# Reading a minibinder's interface with Pseudomonas curlin

The target is curlin from Pseudomonas: MNTATVLRITTLLAFGLGSGALPAADLMENFDLAGGNADLASPQSVSLDQQALIRQVGEANVALLSQSGQSLLGQIVQNGSDQEAYILQEGVANLASITQQGVGNQAYISQSGAYNQAQIDQVGAYNSASIAQSGEGLNSSITQHGNGLSVQVIQH

The starting binder has 88 residues: MVIRMEKSDDRAVLIIKISDDDEVDEDELIEEIKEMLEEMKDYPNRIFIFQIDSNDEKGLSLAKSVMKLYREFRRELRKDRDEFEYEE

This is the structural model for those sequences.
């Protein structure tokens, strides 16, 4: 049972880096205070930026999000214990999402190229999922509801 | 360039953001990251955010170096845990 303190850490988003000296920590803090990304209903302001959204609740969870390139969106949501989520994105316009609920689940997404989409959803215990995309316009999704399940997808 | 670690009772967050026009001494940065990773061993909840907004060879090489360092860190964590927590 996870009755411990709920700590919300939302990391976002360096917008307007042309002359902006805003550190990512300032944006992350402001985003937490605003309670969302739509504070200024801005017109889907086109950003050639890297977006990282992480929500972690529970105990002994590990989330890593590494982005190299432009127009990248990575999202990790963990609720539970002893879970590991890794998103590695390189290139342009890649989207990755990991959602984990339970115990000991492991998820890994690696994207290299452009316009790739990957999603991993895990509910249960000790499930393992991996998606590796290397190319253009690739799309994959893994959904695991169970215990000790293991799935790997590799696309080129 | 942003290098920031935020800590709470049971969570540590490491944020590294490197922009295209940052002047980065890779050796110094790697050593600083090593020290931060060692400190993160004390926290069971861990968040790592590494963003490189650079398209040049230097930025890509740095991204690879940081990920290699993280993989070594994770491997050491598993070894230590297995030696003391290995049951069955």
């Amino acid at each position: 049972m996870n009755t411990a303190t709920v700590l919300r850490i939302t990391t976002l988003l360096a917008f307007g880096l042309g002359s902006g000296a805003l550190p990512a920590a300032d944006l992350m803090e402001n985003f937490d205070l605003a309670g969302g990304n739509a504070d200024l209903a801005s017109p889907q302001s086109v950003s050639l930026d890297q977006q990282a959204l992480i929500r972690q609740v529970g105990e002994a969870n590990v989330a890593l999000l590494s982005q190299s390139g432009q127009s990248l969106l990575g999202q990790i949501v963990q609720n539970g214990s002893d879970q590991e989520a890794y998103i590695l994105q390189e290139g342009v316009a890649n989207l990755a999402s990991i959602t984990q609920q339970g115990v000991g689940n492991q998820a890994y997404i690696s994207q290299s190229g452009a316009y790739n989409q990957a999603q991993i959803d895990q509910v249960g215990a000790y499930n393992s999922a991996s998606i590796a995309q290397s190319g253009e316009g690739l799309n994959s999704s893994i959904t695991q509801h169970g215990n000790g399940l293991s799935v790997q997808v590799i696309q080129h | 360039m942003v290098i920031r670690m935020e800590k709470s009772d049971d969570r540590a967050v490491l944020i590294i953001k490197i922009s295209d026009d940052d002047e980065v001494d890779e050796d110094e940065l790697i050593e600083e990251i090593k020290e931060m990773l060692e400190e993160m061993k004390d926290y069971p909840n861990r968040i790592f955010i590494f963003q490189i907004d650079s398209n040049d060879e230097k930025g890509l090489s740095l991204a690879k170096s940081v990920m290699k360092l993280y993989r070594e860190f994770r491997r050491e964590l598993r070894k230590d845990r297995d030696e003391f927590e290995y049951e069955e």

Binder strand 3 pairs, backbone to backbone, with the target strand running from Asn61 to Gly69. Its side chains also reach target Gln50, Ala52, Ile54 and Gln56, while binder helix 2 lies over target Leu64, Glu84, Tyr86 and Leu88. All structures and changes in binding here come from computation, and none has been measured. Each design mutates the reference, meaning the best binder so far, initially the starting sequence.

## 1. K17G, P44W, F48S and R71M

With K17G, P44W, F48S and R71M, predicted affinity is far lower. No reliable binding mode emerges, so we can only consider the old contacts. Binder Phe48, in strand 3, rests on target Val62 and Leu64, a hydrophobic surface that serine would cover poorly. Binder Pro44 sits against target Ala60, where tryptophan may not fit. The other two positions have little or no contact, but no single mutation can be blamed.

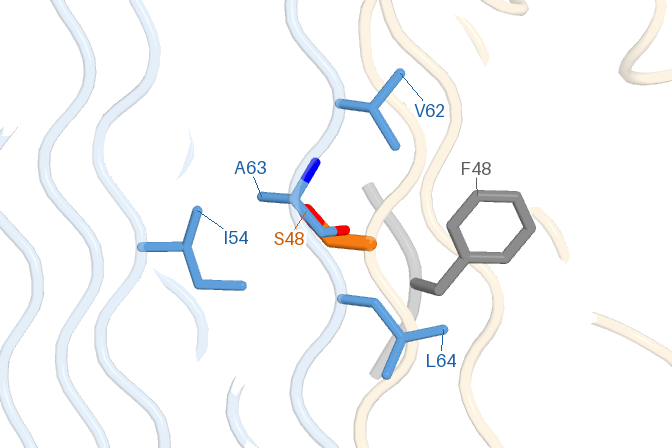
F48S overlaid on the reference pose, with the old side chain gray, the new one orange and target Ile54, Val62, Ala63 and Leu64 blue. Each close-up shows one of several predicted models, with close polar atoms joined by dashes; the text follows the consensus of the predictions, so the two can differ.

## 2. P44S, R46L, I52V and K64R

The combination P44S, R46L, I52V and K64R is expected to enhance affinity and becomes the reference. In binder strand 3, Leu46 and Val52 keep their predecessors' backbone hydrogen bonds. Binder Ser44 only grazes the target's Glu59 to Asn61, and binder Arg64 has no lasting contact. Leucine may suit target Val62 better than arginine does, but the contacts change too little to explain the result.

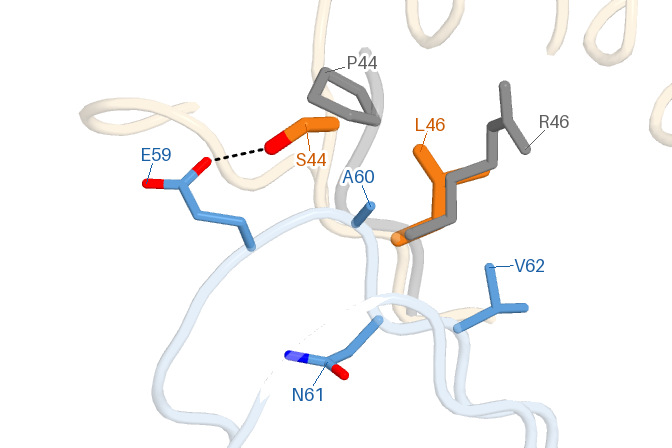
R46L and P44S beside target Glu59, Ala60, Asn61 and Val62.

## 3. R4E, D53E, N55A and R74H

R4E, D53E, N55A and R74H leave predicted affinity about the same, and the reference stands. In helix 2, binder His74 replaces a salt bridge to target Glu84 with a hydrogen bond and packing against Val62. In the loop, binder Glu53 escapes the like charge of target Asp49 but loses a backbone bond to Gln70. These exchanges may cancel; binder positions 4 and 55 are hardly engaged.

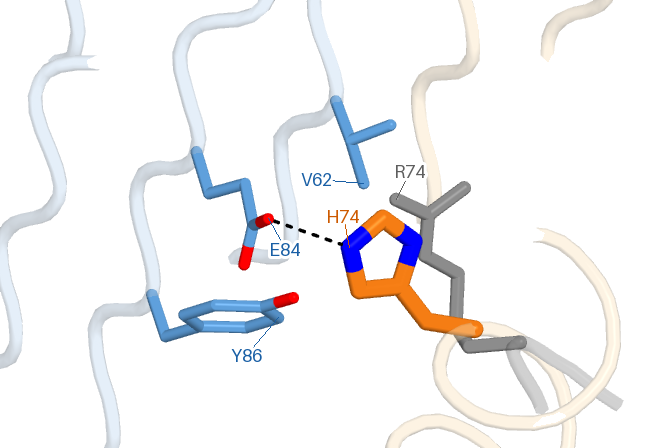
R74H with target Val62, Glu84 and Tyr86.

## 4. Q51F

Q51F gives a predicted loss and is dropped. Binder Gln51, in strand 3, lies against target Gln50 and hydrogen-bonds to Gln67. Phenylalanine touches both, plus Ala52, but cannot make that bond, and binder Lys17 also loses its bond to target Gln50. This glutamine-rich patch seems to value a polar partner over extra bulk.

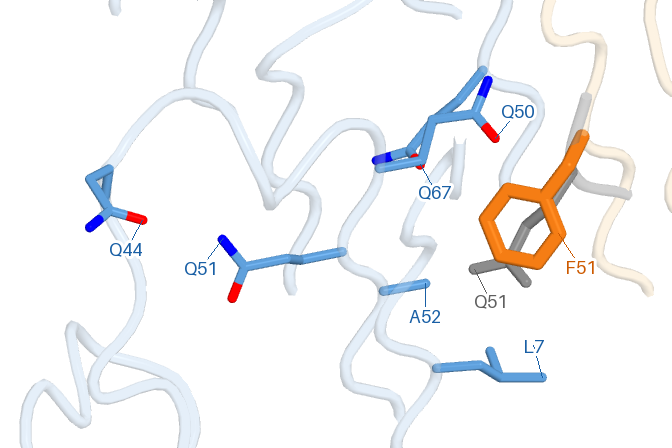
Q51F among target residues including Gln50, Ala52 and Gln67.

## 5. N45H

N45H is expected to reduce affinity sharply, so it is not kept. At the start of strand 3, binder Asn45 hydrogen-bonds to the target backbone at Gly58, Ala60 and Asn61. Histidine packs against this turn but retains only the Gly58 bond, and binder Arg11 loses its bond to the backbone of target Gln56. A compact amide, able to donate and accept, probably fits the turn in a way the ring cannot.

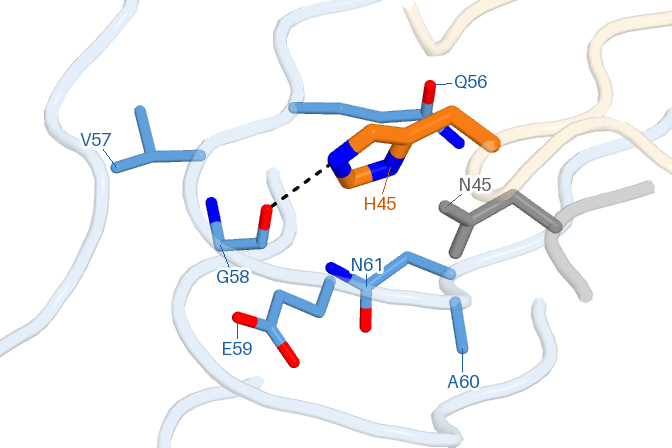
N45H at the target segment from Gln56 to Asn61.

## 6. R74T

Predicted affinity is higher with R74T, which becomes the reference. Binder Thr74 gives up the salt bridge to target Glu84, instead resting on Val62 and hydrogen-bonding to Tyr86. Elsewhere on helix 2, binder Ala63 gains a backbone bond to target Ser66, and binder Arg64 reaches target Glu90. The small side chain may let the helix settle more closely. Histidine also reached Val62 in design 3 without a net benefit, though other mutations accompanied it.

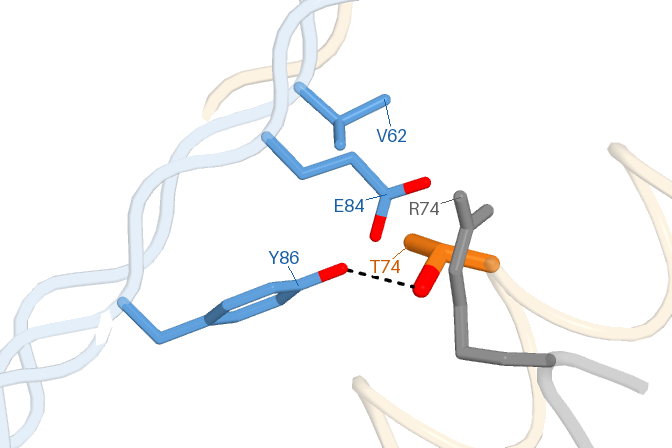
R74T with target Val62, Glu84 and Tyr86.

## 7. E6M, I47M, Q51Y and R78V

E6M, I47M, Q51Y and R78V bring a large predicted loss and are discarded. The complex cannot be modelled with confidence. In the reference, binder Glu6 makes no stable contact, Ile47 sits on target Ile54 and Gln56, and binder Arg78 forms salt bridges with target Asp82 and Glu84. Valine cannot complement those acids, and Q51Y echoes design 4 by placing a ring among glutamines. Either could contribute, as could the flexible methionine at 47.

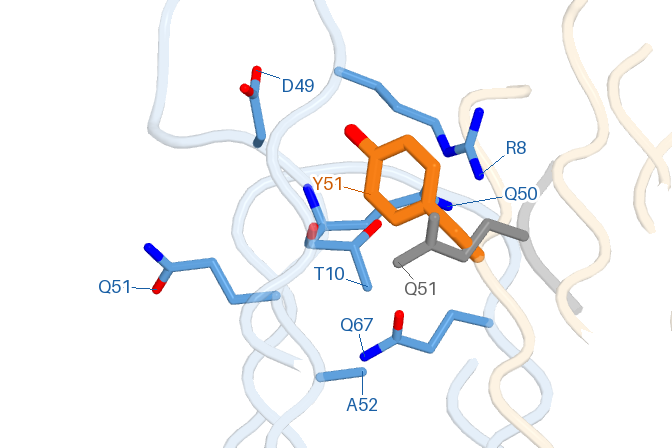
Q51Y overlaid on the reference pose near target Gln50, Ala52 and Gln67.

## 8. V2K

V2K makes no appreciable difference to predicted affinity and is not carried forward. Neither valine nor lysine holds a contact with the target from this position in binder strand 1. The pose shifts, for reasons the contacts do not reveal.

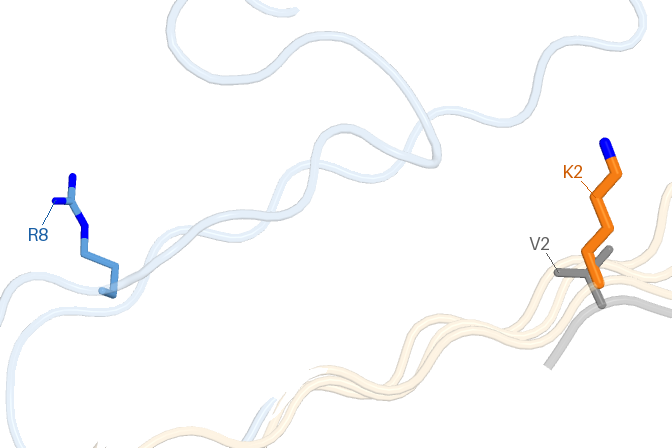
V2K with target Arg8.

## 9. F50H

Predicted affinity is essentially unchanged by F50H, and the reference stays. Binder His50 preserves strand 3's backbone bonds to target Leu65 and Gln67 and still lies on Ser66. Next to a small polar residue, either ring apparently serves. Elsewhere, some hydrogen bonds are lost while binder strand 2 gains packing against target Thr5 and Thr11.

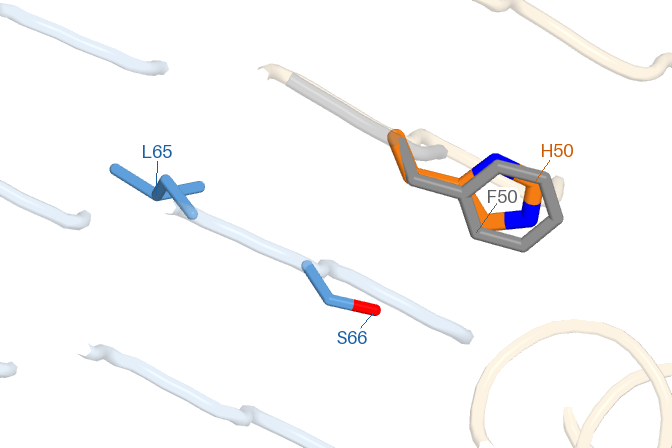
F50H beside target Leu65 and Ser66.

## 10. I15V, K17R, S44A and R71D

Together, I15V, K17R, S44A and R71D lower predicted affinity greatly and are set aside. Binder Arg71 lies against target Tyr86 and Tyr108, whereas the short, negative aspartate reaches neither. Helix 2 also loses contacts with target Ser66 and Glu90, and binder Ala44 lacks serine's side-chain bond to target Ala60. Binder Arg17 gains a bond to target Gln50, while Val15 remains unengaged. Weaker helix anchoring is a plausible cause, but it is not isolated.

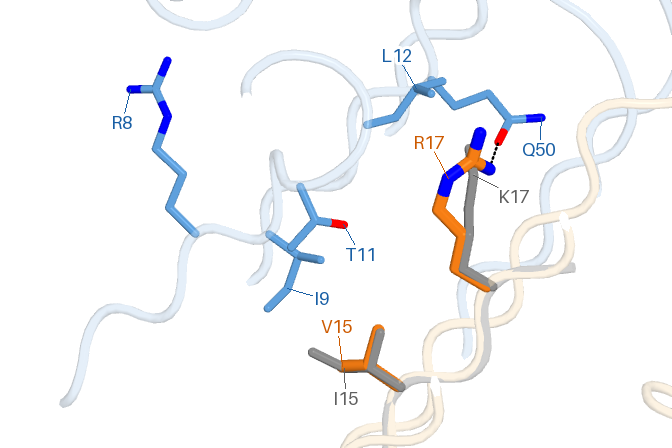
K17R and I15V near target Arg8, Ile9, Thr11, Leu12 and Gln50.

## 11. L60I and Y70F

L60I and Y70F yield a predicted gain, making this the new reference. Both lie in helix 2. Binder Ile60 stays against target Glu90 and adds a backbone bond to Ser68. Binder Phe70 gives up tyrosine's bond to the backbone of target Ala63, keeps Leu64 and Tyr86, and now reaches Val62. A nonpolar ring may suit this largely hydrophobic patch better, although either mutation could be responsible.

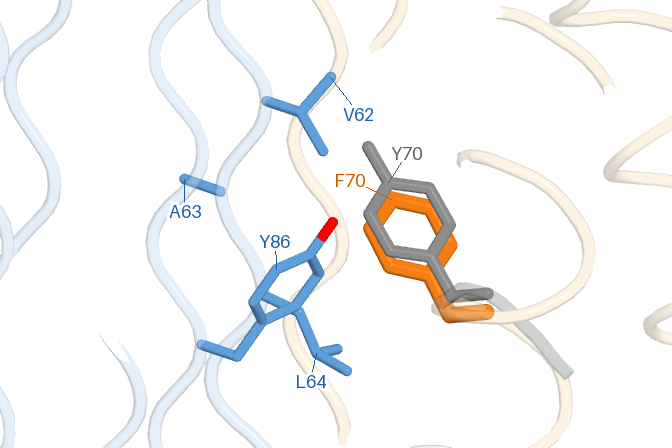
Y70F with target Val62, Ala63, Leu64 and Tyr86.

## 12. E6F and N55A

With E6F and N55A, predicted affinity holds roughly level, so neither is adopted. Binder Phe6 finds target Phe31, outside the main site, with no evident benefit. In the binder loop, alanine at 55 merely brushes target Ser68, Gly69 and Gly91, much as asparagine does.

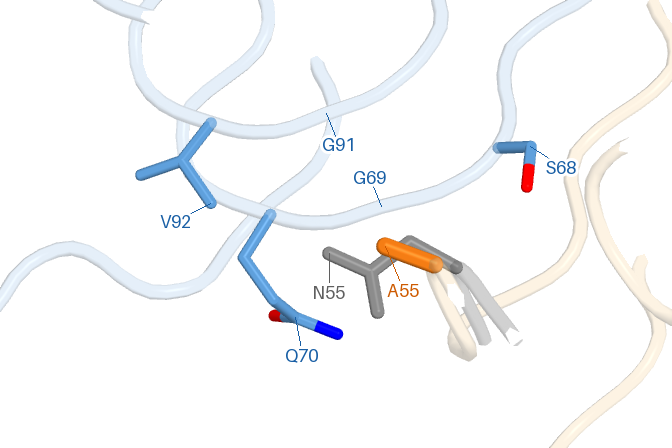
N55A near target Ser68, Gly69, Gln70, Gly91 and Val92.

## 13. R11T and D53E

R11T and D53E are neutral for predicted affinity, leaving the reference in place. In strand 2, binder position 11 trades packing on target Thr5 for Leu7. Binder Glu53 keeps the bond to target Gln70, which uses the binder's backbone and so need not depend on side-chain length.

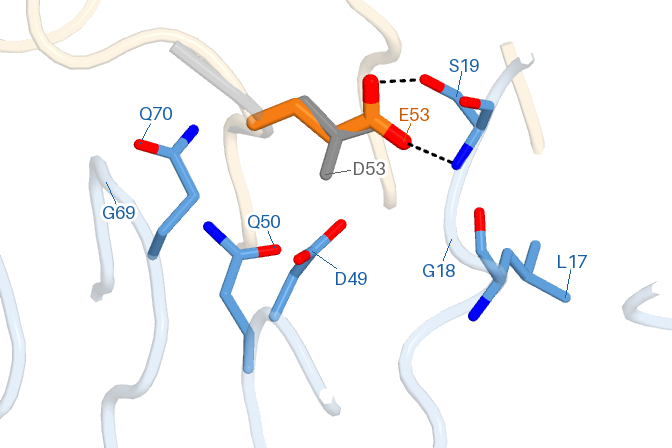
D53E near target residues including Asp49, Gln50, Gly69 and Gln70.

## 14. F48L and N55A

No clear change in affinity is predicted for F48L with N55A, and the reference is retained. Binder Leu48 still covers target Leu64 and maintains the pairing with Ala63 and Leu65, while binder Ala55 remains peripheral. An aliphatic side chain seems sufficient at 48, in keeping with the suspicion that serine in design 1 was too small and polar.

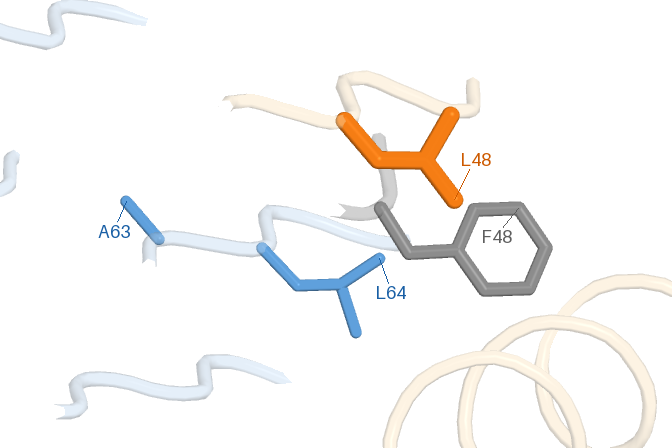
F48L beside target Ala63 and Leu64.

## 15. R11H, S44N, F50Y and A63E

R11H, S44N, F50Y and A63E produce a steep drop in predicted affinity and are not kept. Binder Glu63 hydrogen-bonds to target Ser66 but brings a negative charge close to Glu90. Binder Ser54 loses its bonds to target Ser68 and Gly69. Meanwhile, binder Tyr50 keeps the strand pairing, and His11 and Asn44 bond to target Gln56 and Ala60, respectively. Repulsion and crowding at 63 are the likeliest explanation, though untested alone.

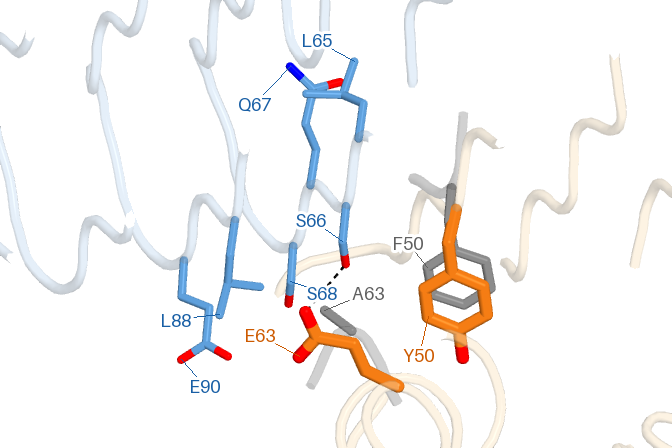
F50Y and A63E near target Leu65 to Ser68, Leu88 and Glu90.

## What curlin asks of a binder

The best binder is design 11, which carries P44S, R46L, I52V, L60I, K64R, Y70F and R74T. Its interface is confidently modelled, and its predicted affinity is far higher than at the start.

Its sequence is: MVIRMEKSDDRAVLIIKISDDDEVDEDELIEEIKEMLEEMKDYSNLIFIFQVDSNDEKGISLARSVMKLFREFTRELRKDRDEFEYEE

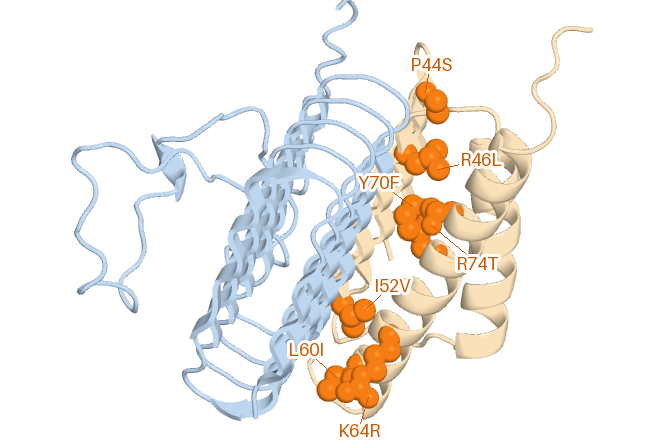
The final complex, with the target pale blue, the binder pale orange and side chains that differ from the start as orange spheres.

The predictions favor a binder strand paired continuously with target Asn61 to Gly69. Single mutations support Asn45 for the target's turn and Gln51 for its Gln67, while binder position 50 accepts phenylalanine or histidine. The favored strand is otherwise hydrophobic: Leu46 and Phe48 (or leucine) face target Val62 and Leu64, and Ile47 and Ile49 cover target Ile54.

On helix 2, the predictions favor small Thr74 over arginine beside target Val62. With less direct evidence, they favor binder Met67 and Phe70 over target Leu64 and Tyr86, Ile60 and a small Ala63 near target Ser68 and Ser66, and arginines at binder positions 64, 71 and 78 facing target Glu90, Tyr86 and Glu84.

They argue against histidine at binder position 45 and phenylalanine at 51. From combined mutations only, they also caution against acids at 63 or 71, serine at 48 and removing the charge at 78.